# Reading an antibody interface on an aminotransferase domain

Let us begin with the surface our antibody covers: a patch of loops, bordered by helices, where charged side chains sit among prolines, glycines and methionines. It belongs to an aminotransferase class I/class II domain-containing protein from Tengunoibacter tsumagoiensis.

Here is the target: MALADFIAEGHFTRHLRRMRLLYIERRNALIDALTQEMGDMLNIPVPEAGMHLMAWLPEGMSAHLASQQAAAYDLHIMPISQSRPSQRDGLLFGFASATPKELRAGVKTLAKALRKKRPEL

And here is the starting antibody Fv: VH: EVQLQQSGPELVKPGASVKMSCKASGYNFKQYTIHWNKQSHGKSLEWIGYIKPFYETAGYNHKFKGKATLTVDKSSSTAYMDVRTLTSEDSAVYYCGRTGDGAIAYWGQGTTLTVSS VL: DVLMTQTPLSLPVSLGDQASISCRSSQTLLDSNGNNYLEWYLQKPGQSPKLLIYKASNRFSGVPDRFSGSGSGTDFTLKISRVEAEDLGVYYCFQDLKEPLTFGGGTKLEIK

In silico complex, binder last:
């Protein structure tokens, strides 16, 4: 009884620690990729706790249109739209379901698509 | 610290054109809108237009369409305004301003334009 | 165009007085999200304008709390609870909801 509980608690604790390290790795990979590929267009505030990363788009860029393009690149993005185009739209990135390699590749491709020209309205 | 440094005073003859500059520093130039405003001596301000640097998209007050042209050079973080076919009515102080919190929050020091024969 | 009417045109005060400046717009400045897109600026002599209040009632960073904005729709007020010498100058309201963006005519706050 006590040995089985101790072994089970030990395995559970190692699993939680492993999962936390995995999430930190993926969050940092996303931050690094966004900074490297899109740092001139995004404002990325200090991350808060959670499963998502917030980034603010340049004024004049639509979050709705950007998220439609991101769906084609295996990035999980929720658009945060504003009532006026002079305010900044935002993107909420999910990173838990993607590897660092997938995050880097998706961010690089999205950055190229957004740089080419204004997305269709 | 956000700073907008405008070009120096201009004295020009009627019929000429002038191009004034607004050099931005202390922030990511491509991310924020630059507005331009005109203030004739002793008068209120008039909004000329804006330019959004990322796609270089400009919008104009209908009163200034064909009179003012707004451009940017993203590599030098500089906004420009070209005012053509100058008359004495164009004599004014011209301000550039950057958005913050959806309002024009950071202003340059102004460029004085004097149009005189 | 949205017409912005400020009253009074000139407001003489003694230091320490309360001051109240009115701005009226010809069209509503309230959007569908409940925000009023009305700003207040102070222009001191020889200086560029400084943002005081955005979205009718929010103080910009570094603005003393003796400044307050209120109002909604078409009627807005800027109040200064205790006027100091550094508050003297011309106050402008500004709407940034509808293009062309437009300023009020200004209110000069000056010593009696």
């Amino acid at each position: 009884m006590a040995l089985a509980d101790f072994i089970a608690e030990g395995h559970f604790t190692r699993h939680l620690r492993r999962m936390r390290l995995l999430y930190i790795e993926r969050r940092n990979a996303l931050i690094d990729a966004l900074t490297q590929e899109m740092g001139d267009m995004l404002n990325i505030p200090v991350p808060e706790a959670g499963m998502h990363l917030m980034a603010w788009l340049p004024e004049g860029m639509s979050a709705h249109l950007a998220s439609q393009q991101a769906a084609a690149y295996d990035l999980h993005i929720m658009p945060i739209s504003q009532s006026r185009p002079s305010q900044r739209d935002g993107l909420l990135f999910g990173f838990a379901s993607a590897t660092p390699k997938e995050l880097r590749a998706g961010v690089k491709t999205l950055a190229k698509a957004l740089r080419k020209k204004r997305p269709e309205l | 610290e956000v700073q907008l440094q405008q070009s120096g005073p201009e004295l020009v003859k009627p019929g000429a054109s002038v191009k004034m500059s607004c050099k931005a520093s202390g922030y990511n130039f491509k991310q924020y809108t630059i507005h331009w405003n005109k203030q004739s001596h002793g008068k209120s301000l008039e909004w000329i237009g804006y330019i959004k640097p990322f796609y270089e998209t400009a919008g104009y007050n209908h009163k200034f369409k064909g009179k003012a042209t707004l451009t940017v050079d993203k590599s030098s973080s500089t906004a420009y305004m070209d005012v053509r076919t100058l008359t004495s009515e164009d004599s004014a102080v011209y301000y550039c301003g950057r958005t913050g919190d959806g309002a024009i929050a950071y202003w340059g020091q102004g460029t004085t334009l004097t149009v005189s024969s | 165009d949205v017409l912005m009417t400020q009253t009074p045109l000139s407001l003489p005060v003694s230091l320490g007085d309360q001051a109240s400046i009115s701005c009226r717009s010809s069209q509503t400045l309230l959007d569908s999200n409940g925000n009023n897109y009305l700003e207040w600026y102070l222009q001191k002599p020889g200086q560029s304008p400084k943002l005081l209040i955005y979205k009718a009632s929010n103080r910009f960073s570094g603005v003393p709390d003796r400044f307050s904005g209120s109002g909604s729709g078409t009627d807005f007020t800027l109040k200064i609870s205790r006027v100091e010498a550094e508050d003297l100058g011309v106050y402008y309201c500004f709407q940034d909801l509808k293009e062309p963006l437009t300023f009020g005519g200004g209110t000069k706050l000056e010593i009696k």

Numbering runs sequentially along each chain rather than following an antibody scheme. Every structure and every change in binding comes from prediction, not experiment. We compare each variant with the parent sequence, meaning the best design up to that point.

## 1. Heavy position 102

We start in CDR-H3, with G to S at heavy position 102. The glycine just brushes target S86.

The modelled interface deteriorates, and we keep the glycine. The variant has no reliable pose to inspect, but this loop may need glycine's small size or backbone freedom.

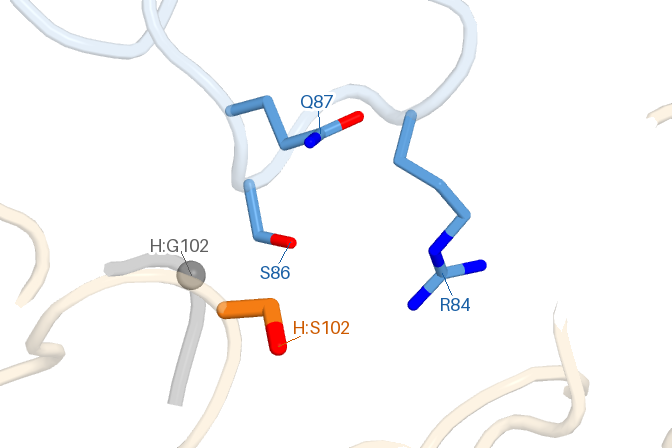
Heavy G to S at position 102 near target R84, S86 and Q87, with the old side chain gray, the new one orange and target residues blue. Here and below, any dashes link polar atoms that lie close in one sampled model; the text counts only contacts that most of the models share.

## 2. Heavy positions 31 and 52

Next come two heavy swaps, Q to Y at position 31 and K to N at position 52. Q31, in CDR-H1, touches target M41 and hydrogen-bonds to R88 and the backbones of L42 and E59. K52, in CDR-H2, hydrogen-bonds to the backbone of target P85.

The result is a large predicted loss, and both swaps are dropped. No dependable pose emerges. Broken hydrogen bonds are a plausible cause, though we cannot separate the two swaps.

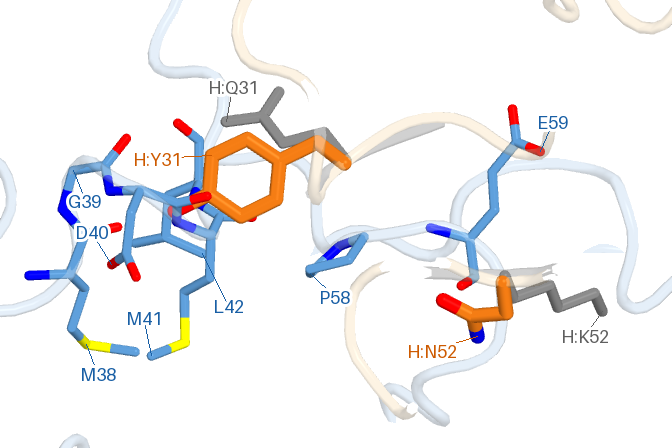
Heavy Q to Y at position 31 and K to N at position 52, overlaid on the parent pose near target M41, L42 and E59.

## 3. Heavy positions 30 and 52

Now two heavy lysines change: K to A at position 30 and K to I at position 52. K30 forms a salt bridge with target D40 but also lies near the positive R115. K52 has its bond to target P85.

The calculation strongly disfavors this pair, so the parent sequence stands. Again the placement is uncertain. Both variants lacking heavy K52 fare badly, which casts suspicion on that position without isolating it.

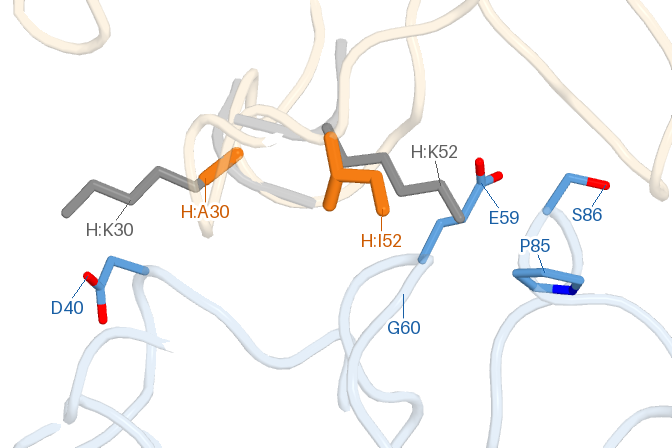
Heavy K to A at position 30 and K to I at position 52, with target D40, E59 and P85.

## 4. Heavy position 28 and light position 37

This variant combines N to W at heavy position 28 with Y to F at light position 37. The asparagine hydrogen-bonds to the backbones of target G39 and D40, while the tyrosine, in CDR-L1, lies against target R84.

The prediction is essentially unchanged, and neither swap is kept. Heavy W28 rests on target D40 without those hydrogen bonds, and light F37 still meets target R84. The tyrosine hydroxyl looks dispensable, unless the two swaps offset each other.

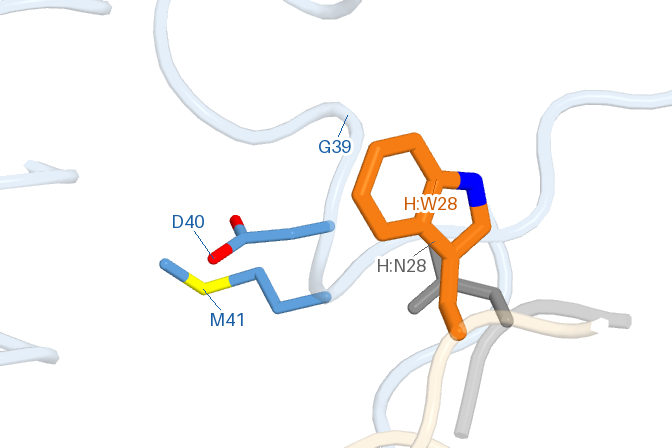
Heavy N to W at position 28, beside target G39, D40 and M41.

## 5. Heavy position 30 and light position 97

Here we have K to S at heavy position 30 and L to V at light position 97. Recall that the lysine pairs with target D40 near R115. The leucine, in CDR-L3, only grazes target R84.

We get a large predicted gain, and this becomes the parent sequence. Neither new side chain does much directly: heavy S30 skims target G60, and light V97 skims target R84. But the antibody shifts. Heavy Q31 gives up its bond to target L42, meets P58 and bonds backbone to backbone with G60, while heavy T33 gains a bond to the backbone of target E59. Removing the lysine may relieve repulsion and let CDR-H1 settle, although the swaps are not tested separately.

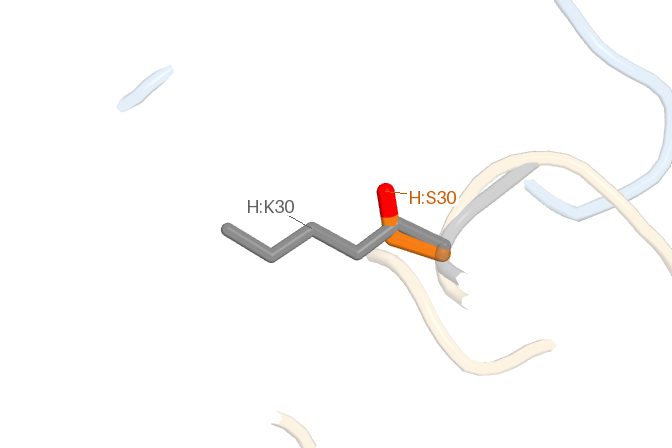
Heavy K to S at position 30, with the old binder overlaid on the new pose and no target residue close enough to draw.

## 6. Heavy positions 30 and 32

Within heavy CDR-H1, we take S to F at position 30 and Y to M at position 32. Both old residues sit at the fringe of target G60, and the tyrosine also brushes E59.

This variant is disfavored by the calculation and set aside. Heavy F30 reaches target D40, and heavy M32 lies against target E59 and R88. However, the pose moves, and the contacts just gained by heavy Q31 and T33 disappear. The added packing apparently fails to pay for them.

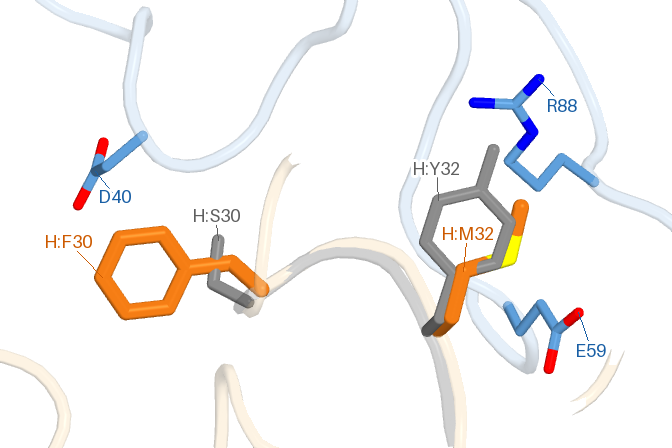
Heavy S to F at position 30 and Y to M at position 32 near target D40, E59 and R88, with the old binder overlaid on the new pose.

## 7. Heavy positions 53 and 54

Over in heavy CDR-H2, the swaps are P to H at position 53 and F to Y at position 54. The proline rests on target G60. The phenylalanine nestles against target M41, M61 and L114, and its backbone bonds to that of G60.

The modelled interface deteriorates sharply, and we discard the pair. With no trustworthy pose, we can only speculate: the loop may need proline's rigidity, or one of the larger side chains may not fit.

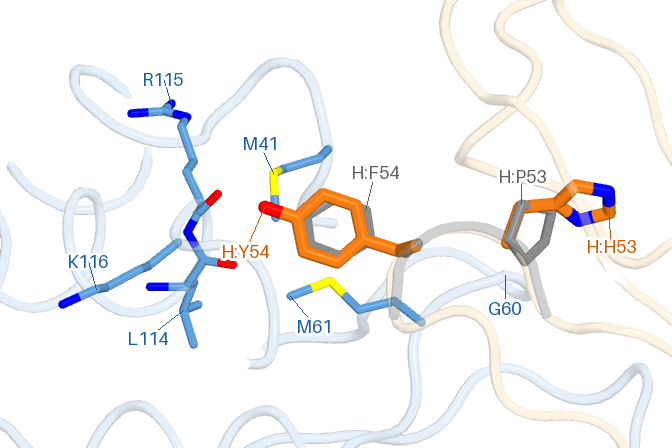
Heavy P to H at position 53 and F to Y at position 54, overlaid on the parent pose near target M41, G60, M61 and L114.

## 8. Heavy position 54 and light position 97

Now F to Y at heavy position 54 comes with V to L at light position 97, restoring the original leucine. The phenylalanine contacts target M41, M61 and L114; the valine hardly reaches target R84.

The calculation favors this variant, which takes over as parent sequence. Heavy Y54 keeps both target methionines and the G60 bond, and adds a hydrogen bond to the backbone of L114. Heavy Y55 trades its own bond to target L114 for one to Q69. Light L97 stays peripheral, so the new hydroxyl is the likelier contributor, and the histidine now looks like the problem in variant 7.

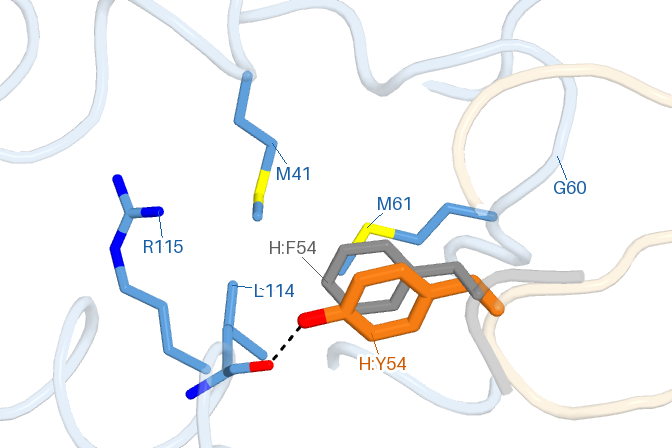
Heavy F to Y at position 54, among target M41, G60, M61 and L114.

## 9. Heavy position 50

Consider Y to L at heavy position 50, where the CDR-H2 tyrosine lies against target P85.

A large predicted loss follows, so the tyrosine stays. The variant cannot be placed with confidence. Aromatic faces pair well with proline rings, and a shorter, branched leucine probably cannot supply that surface.

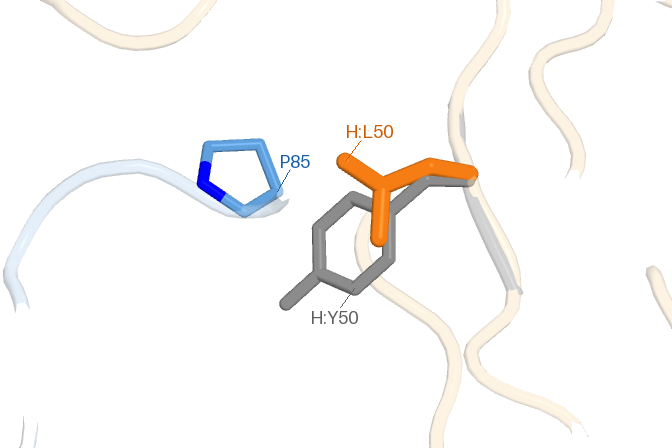
Heavy Y to L at position 50, overlaid on the parent pose beside target P85.

## 10. Heavy position 33

The next swap is T to V at heavy position 33. This CDR-H1 threonine hydrogen-bonds to the backbones of target E59 and P85, bridging two loops.

Valine is strongly disfavored by the calculation and is not retained. There is no convincing pose, but the chemistry is suggestive. Valine has nearly threonine's shape, with a methyl replacing the hydroxyl, so the missing hydrogen bonds are the likely cost.

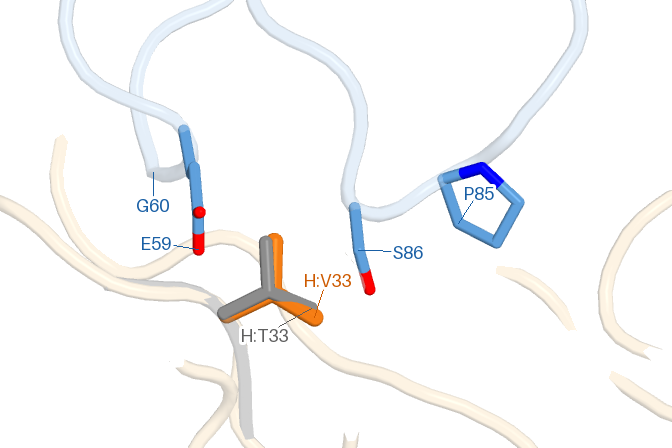
Heavy T to V at position 33, overlaid on the parent pose with target E59, G60, P85 and S86.

## 11. Heavy position 55

We turn to Y to N at heavy position 55. This CDR-H2 ring spreads across target M61 and the helical residues L65, A66 and Q69, hydrogen-bonding to the last.

The modelled interface deteriorates greatly, and the parent sequence holds. Heavy N55 bonds to the backbone of target G60 in a shifted pose, while heavy Q31 loses its bond to that glycine and heavy H35 loses its bond to target S86. A small amide presumably cannot replace the broad packing that steadies the antibody.

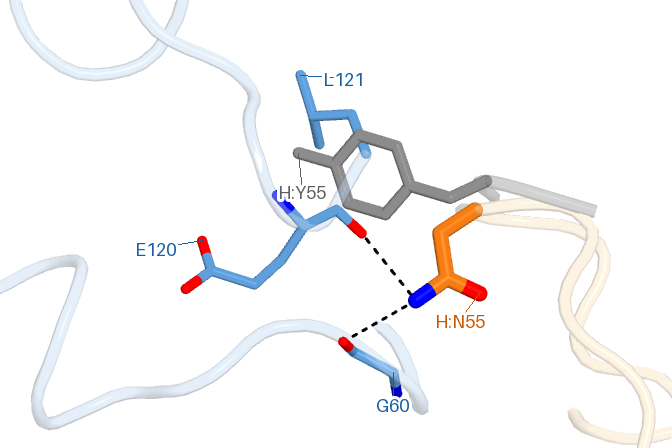
Heavy Y to N at position 55 near target G60, E120 and L121, with the old binder overlaid on the new pose.

## 12. Light position 37

On the light chain, we try Y to N at position 37, whose ring supports target R84.

This brings a predicted loss, and we keep the tyrosine. The asparagine finds no lasting contact, and target R84 also loses its hydrogen bonds to the backbones of heavy G102 and light D96. Since phenylalanine preserves the packing in variant 4, an aromatic ring probably holds the arginine in place for its other partners.

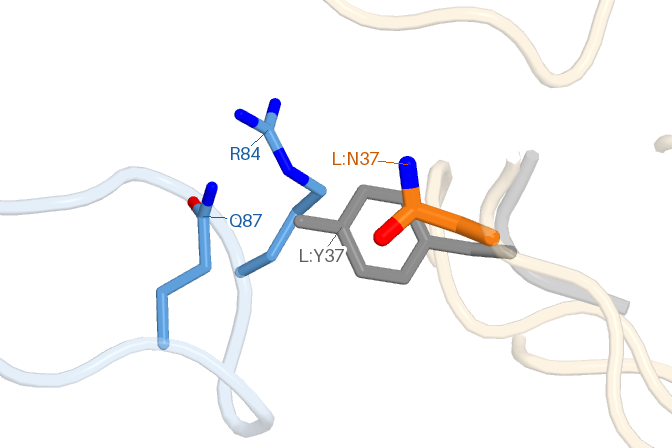
Light Y to N at position 37, with target R84 and Q87.

## 13. Heavy position 52

This time the lysine changes alone, K to D at heavy position 52. In the parent sequence it lies against target G60 and P85.

The predicted loss is large, and the swap is dropped. No pose is well supported. Aspartate is short and would put negative charge near target E59. Neutral asparagine and isoleucine also appear in strongly disfavored variants, so lysine's reach and positive tip may both matter.

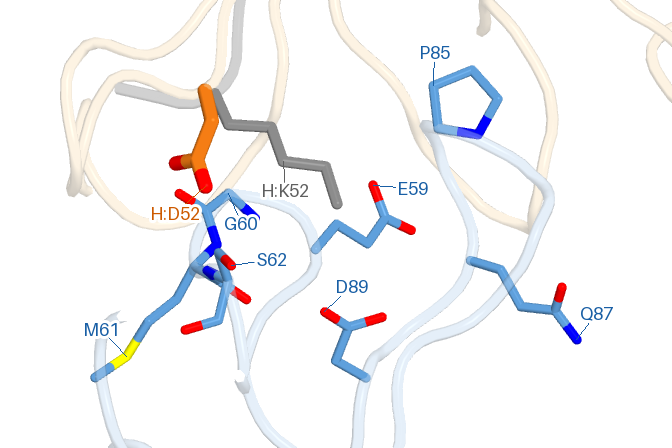
Heavy K to D at position 52, overlaid on the parent pose near target E59, G60, P85 and D89.

## 14. Heavy position 57

Further along CDR-H2 comes T to N at heavy position 57. The threonine makes only glancing contact with target L65.

The modelled interface improves, giving us a new parent sequence. Heavy N57 now sits against target L65. Heavy K52 exchanges its packing on target P85 for hydrogen bonds to the backbones of E59 and P85, and heavy Y55 switches its bond from target Q69 back to L114. The benefit may come from both the direct contact and these neighboring adjustments.

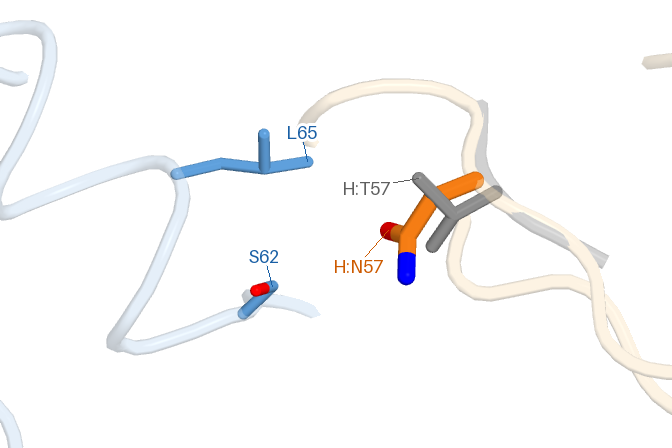
Heavy T to N at position 57, beside target S62 and L65.

## 15. Heavy position 32

Back in CDR-H1, we make Y to G at heavy position 32. The tyrosine only skirts target E59 and G60.

Glycine is disfavored by the calculation, so the tyrosine remains. The glycine still grazes target G60, heavy Y55 moves its bond from target L114 to Q69, and heavy G102 gains one to target E59. These contacts do not readily explain the loss; perhaps the ring supports the loop's shape.

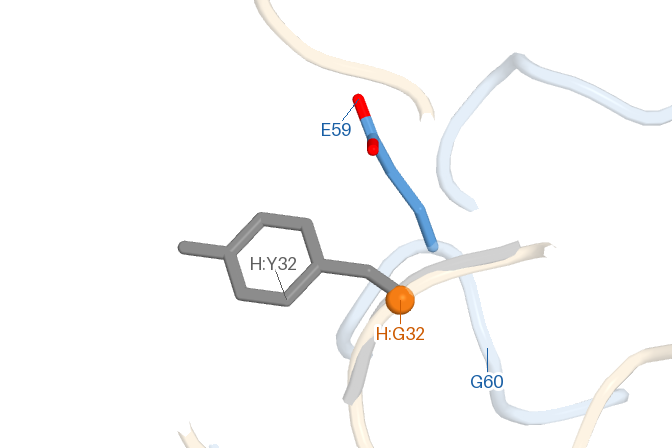
Heavy Y to G at position 32, near target E59 and G60.

## 16. Heavy position 31

Next door is Q to E at heavy position 31. The glutamine leans on target P58 and bonds backbone to backbone with E59 and G60.

The modelled interface holds about level, and the parent sequence is retained. Glutamate makes the same contacts. That seems reasonable, since the side chains are similar in size and the hydrogen bonds use the main chain.

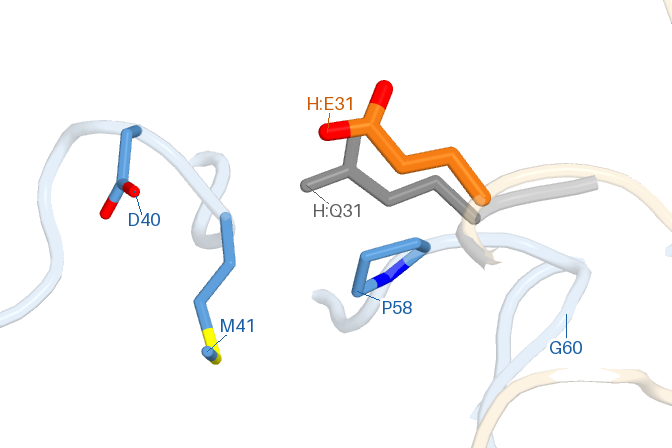
Heavy Q to E at position 31, with target D40, M41, P58 and G60.

## 17. Heavy positions 32 and 50

Two heavy tyrosines change together, Y to D at position 32 and Y to L at position 50. The first brushes target E59 and G60, and the second covers target P85.

The calculation heavily disfavors the pair, and neither is adopted. We have no reliable pose. The leucine alone causes a large predicted loss in variant 9, so we cannot tell what the aspartate adds.

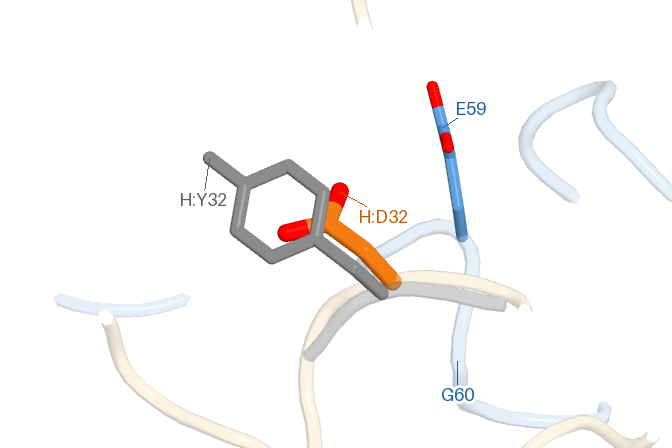
Heavy Y to D at position 32, overlaid on the parent pose near target E59 and G60.

## What this target asks of a binder

The best design overall is variant 14: VH: EVQLQQSGPELVKPGASVKMSCKASGYNFSQYTIHWNKQSHGKSLEWIGYIKPYYENAGYNHKFKGKATLTVDKSSSTAYMDVRTLTSEDSAVYYCGRTGDGAIAYWGQGTTLTVSS VL: DVLMTQTPLSLPVSLGDQASISCRSSQTLLDSNGNNYLEWYLQKPGQSPKLLIYKASNRFSGVPDRFSGSGSGTDFTLKISRVEAEDLGVYYCFQDLKEPLTFGGGTKLEIK

It carries three heavy swaps: K to S at position 30, F to Y at position 54 and T to N at position 57. The light chain ends as it began. The predicted gain over the start is large, and the interface is modelled with confidence.

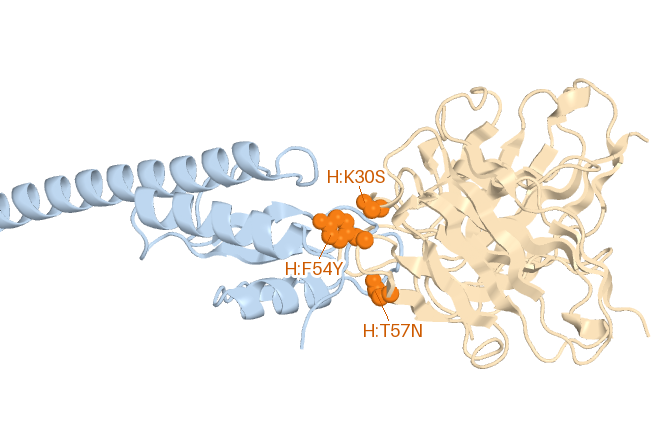
The final complex, with the target pale blue, the binder pale orange and side chains that differ from the start as orange spheres.

The predictions favor a binder that ties together the target loops around E59 and P85 through their backbones. That calls for a small hydroxyl side chain at heavy 33 and a long, positive lysine at heavy 52. Heavy 31 bonds through its own backbone and accepts glutamine or glutamate.

Around this polar center, they favor aromatic rings: heavy Y50 on target P85, heavy Y54 on target M41 and M61 with a bond to L114, and heavy Y55 along the target helix at L65, with heavy N57 beside it. A ring at light 37 supports target R84, which forms a salt bridge with light D96.

At the edges, the favored design has a small serine at heavy 30 and keeps heavy P53, though the evidence for both comes from paired swaps. It also keeps heavy Y32, despite its sparse contacts. What the predictions advise against is trimming those rings, removing the groups that bridge the two target loops, or adding bulk that pulls CDR-H1 away from its backbone hydrogen bonds.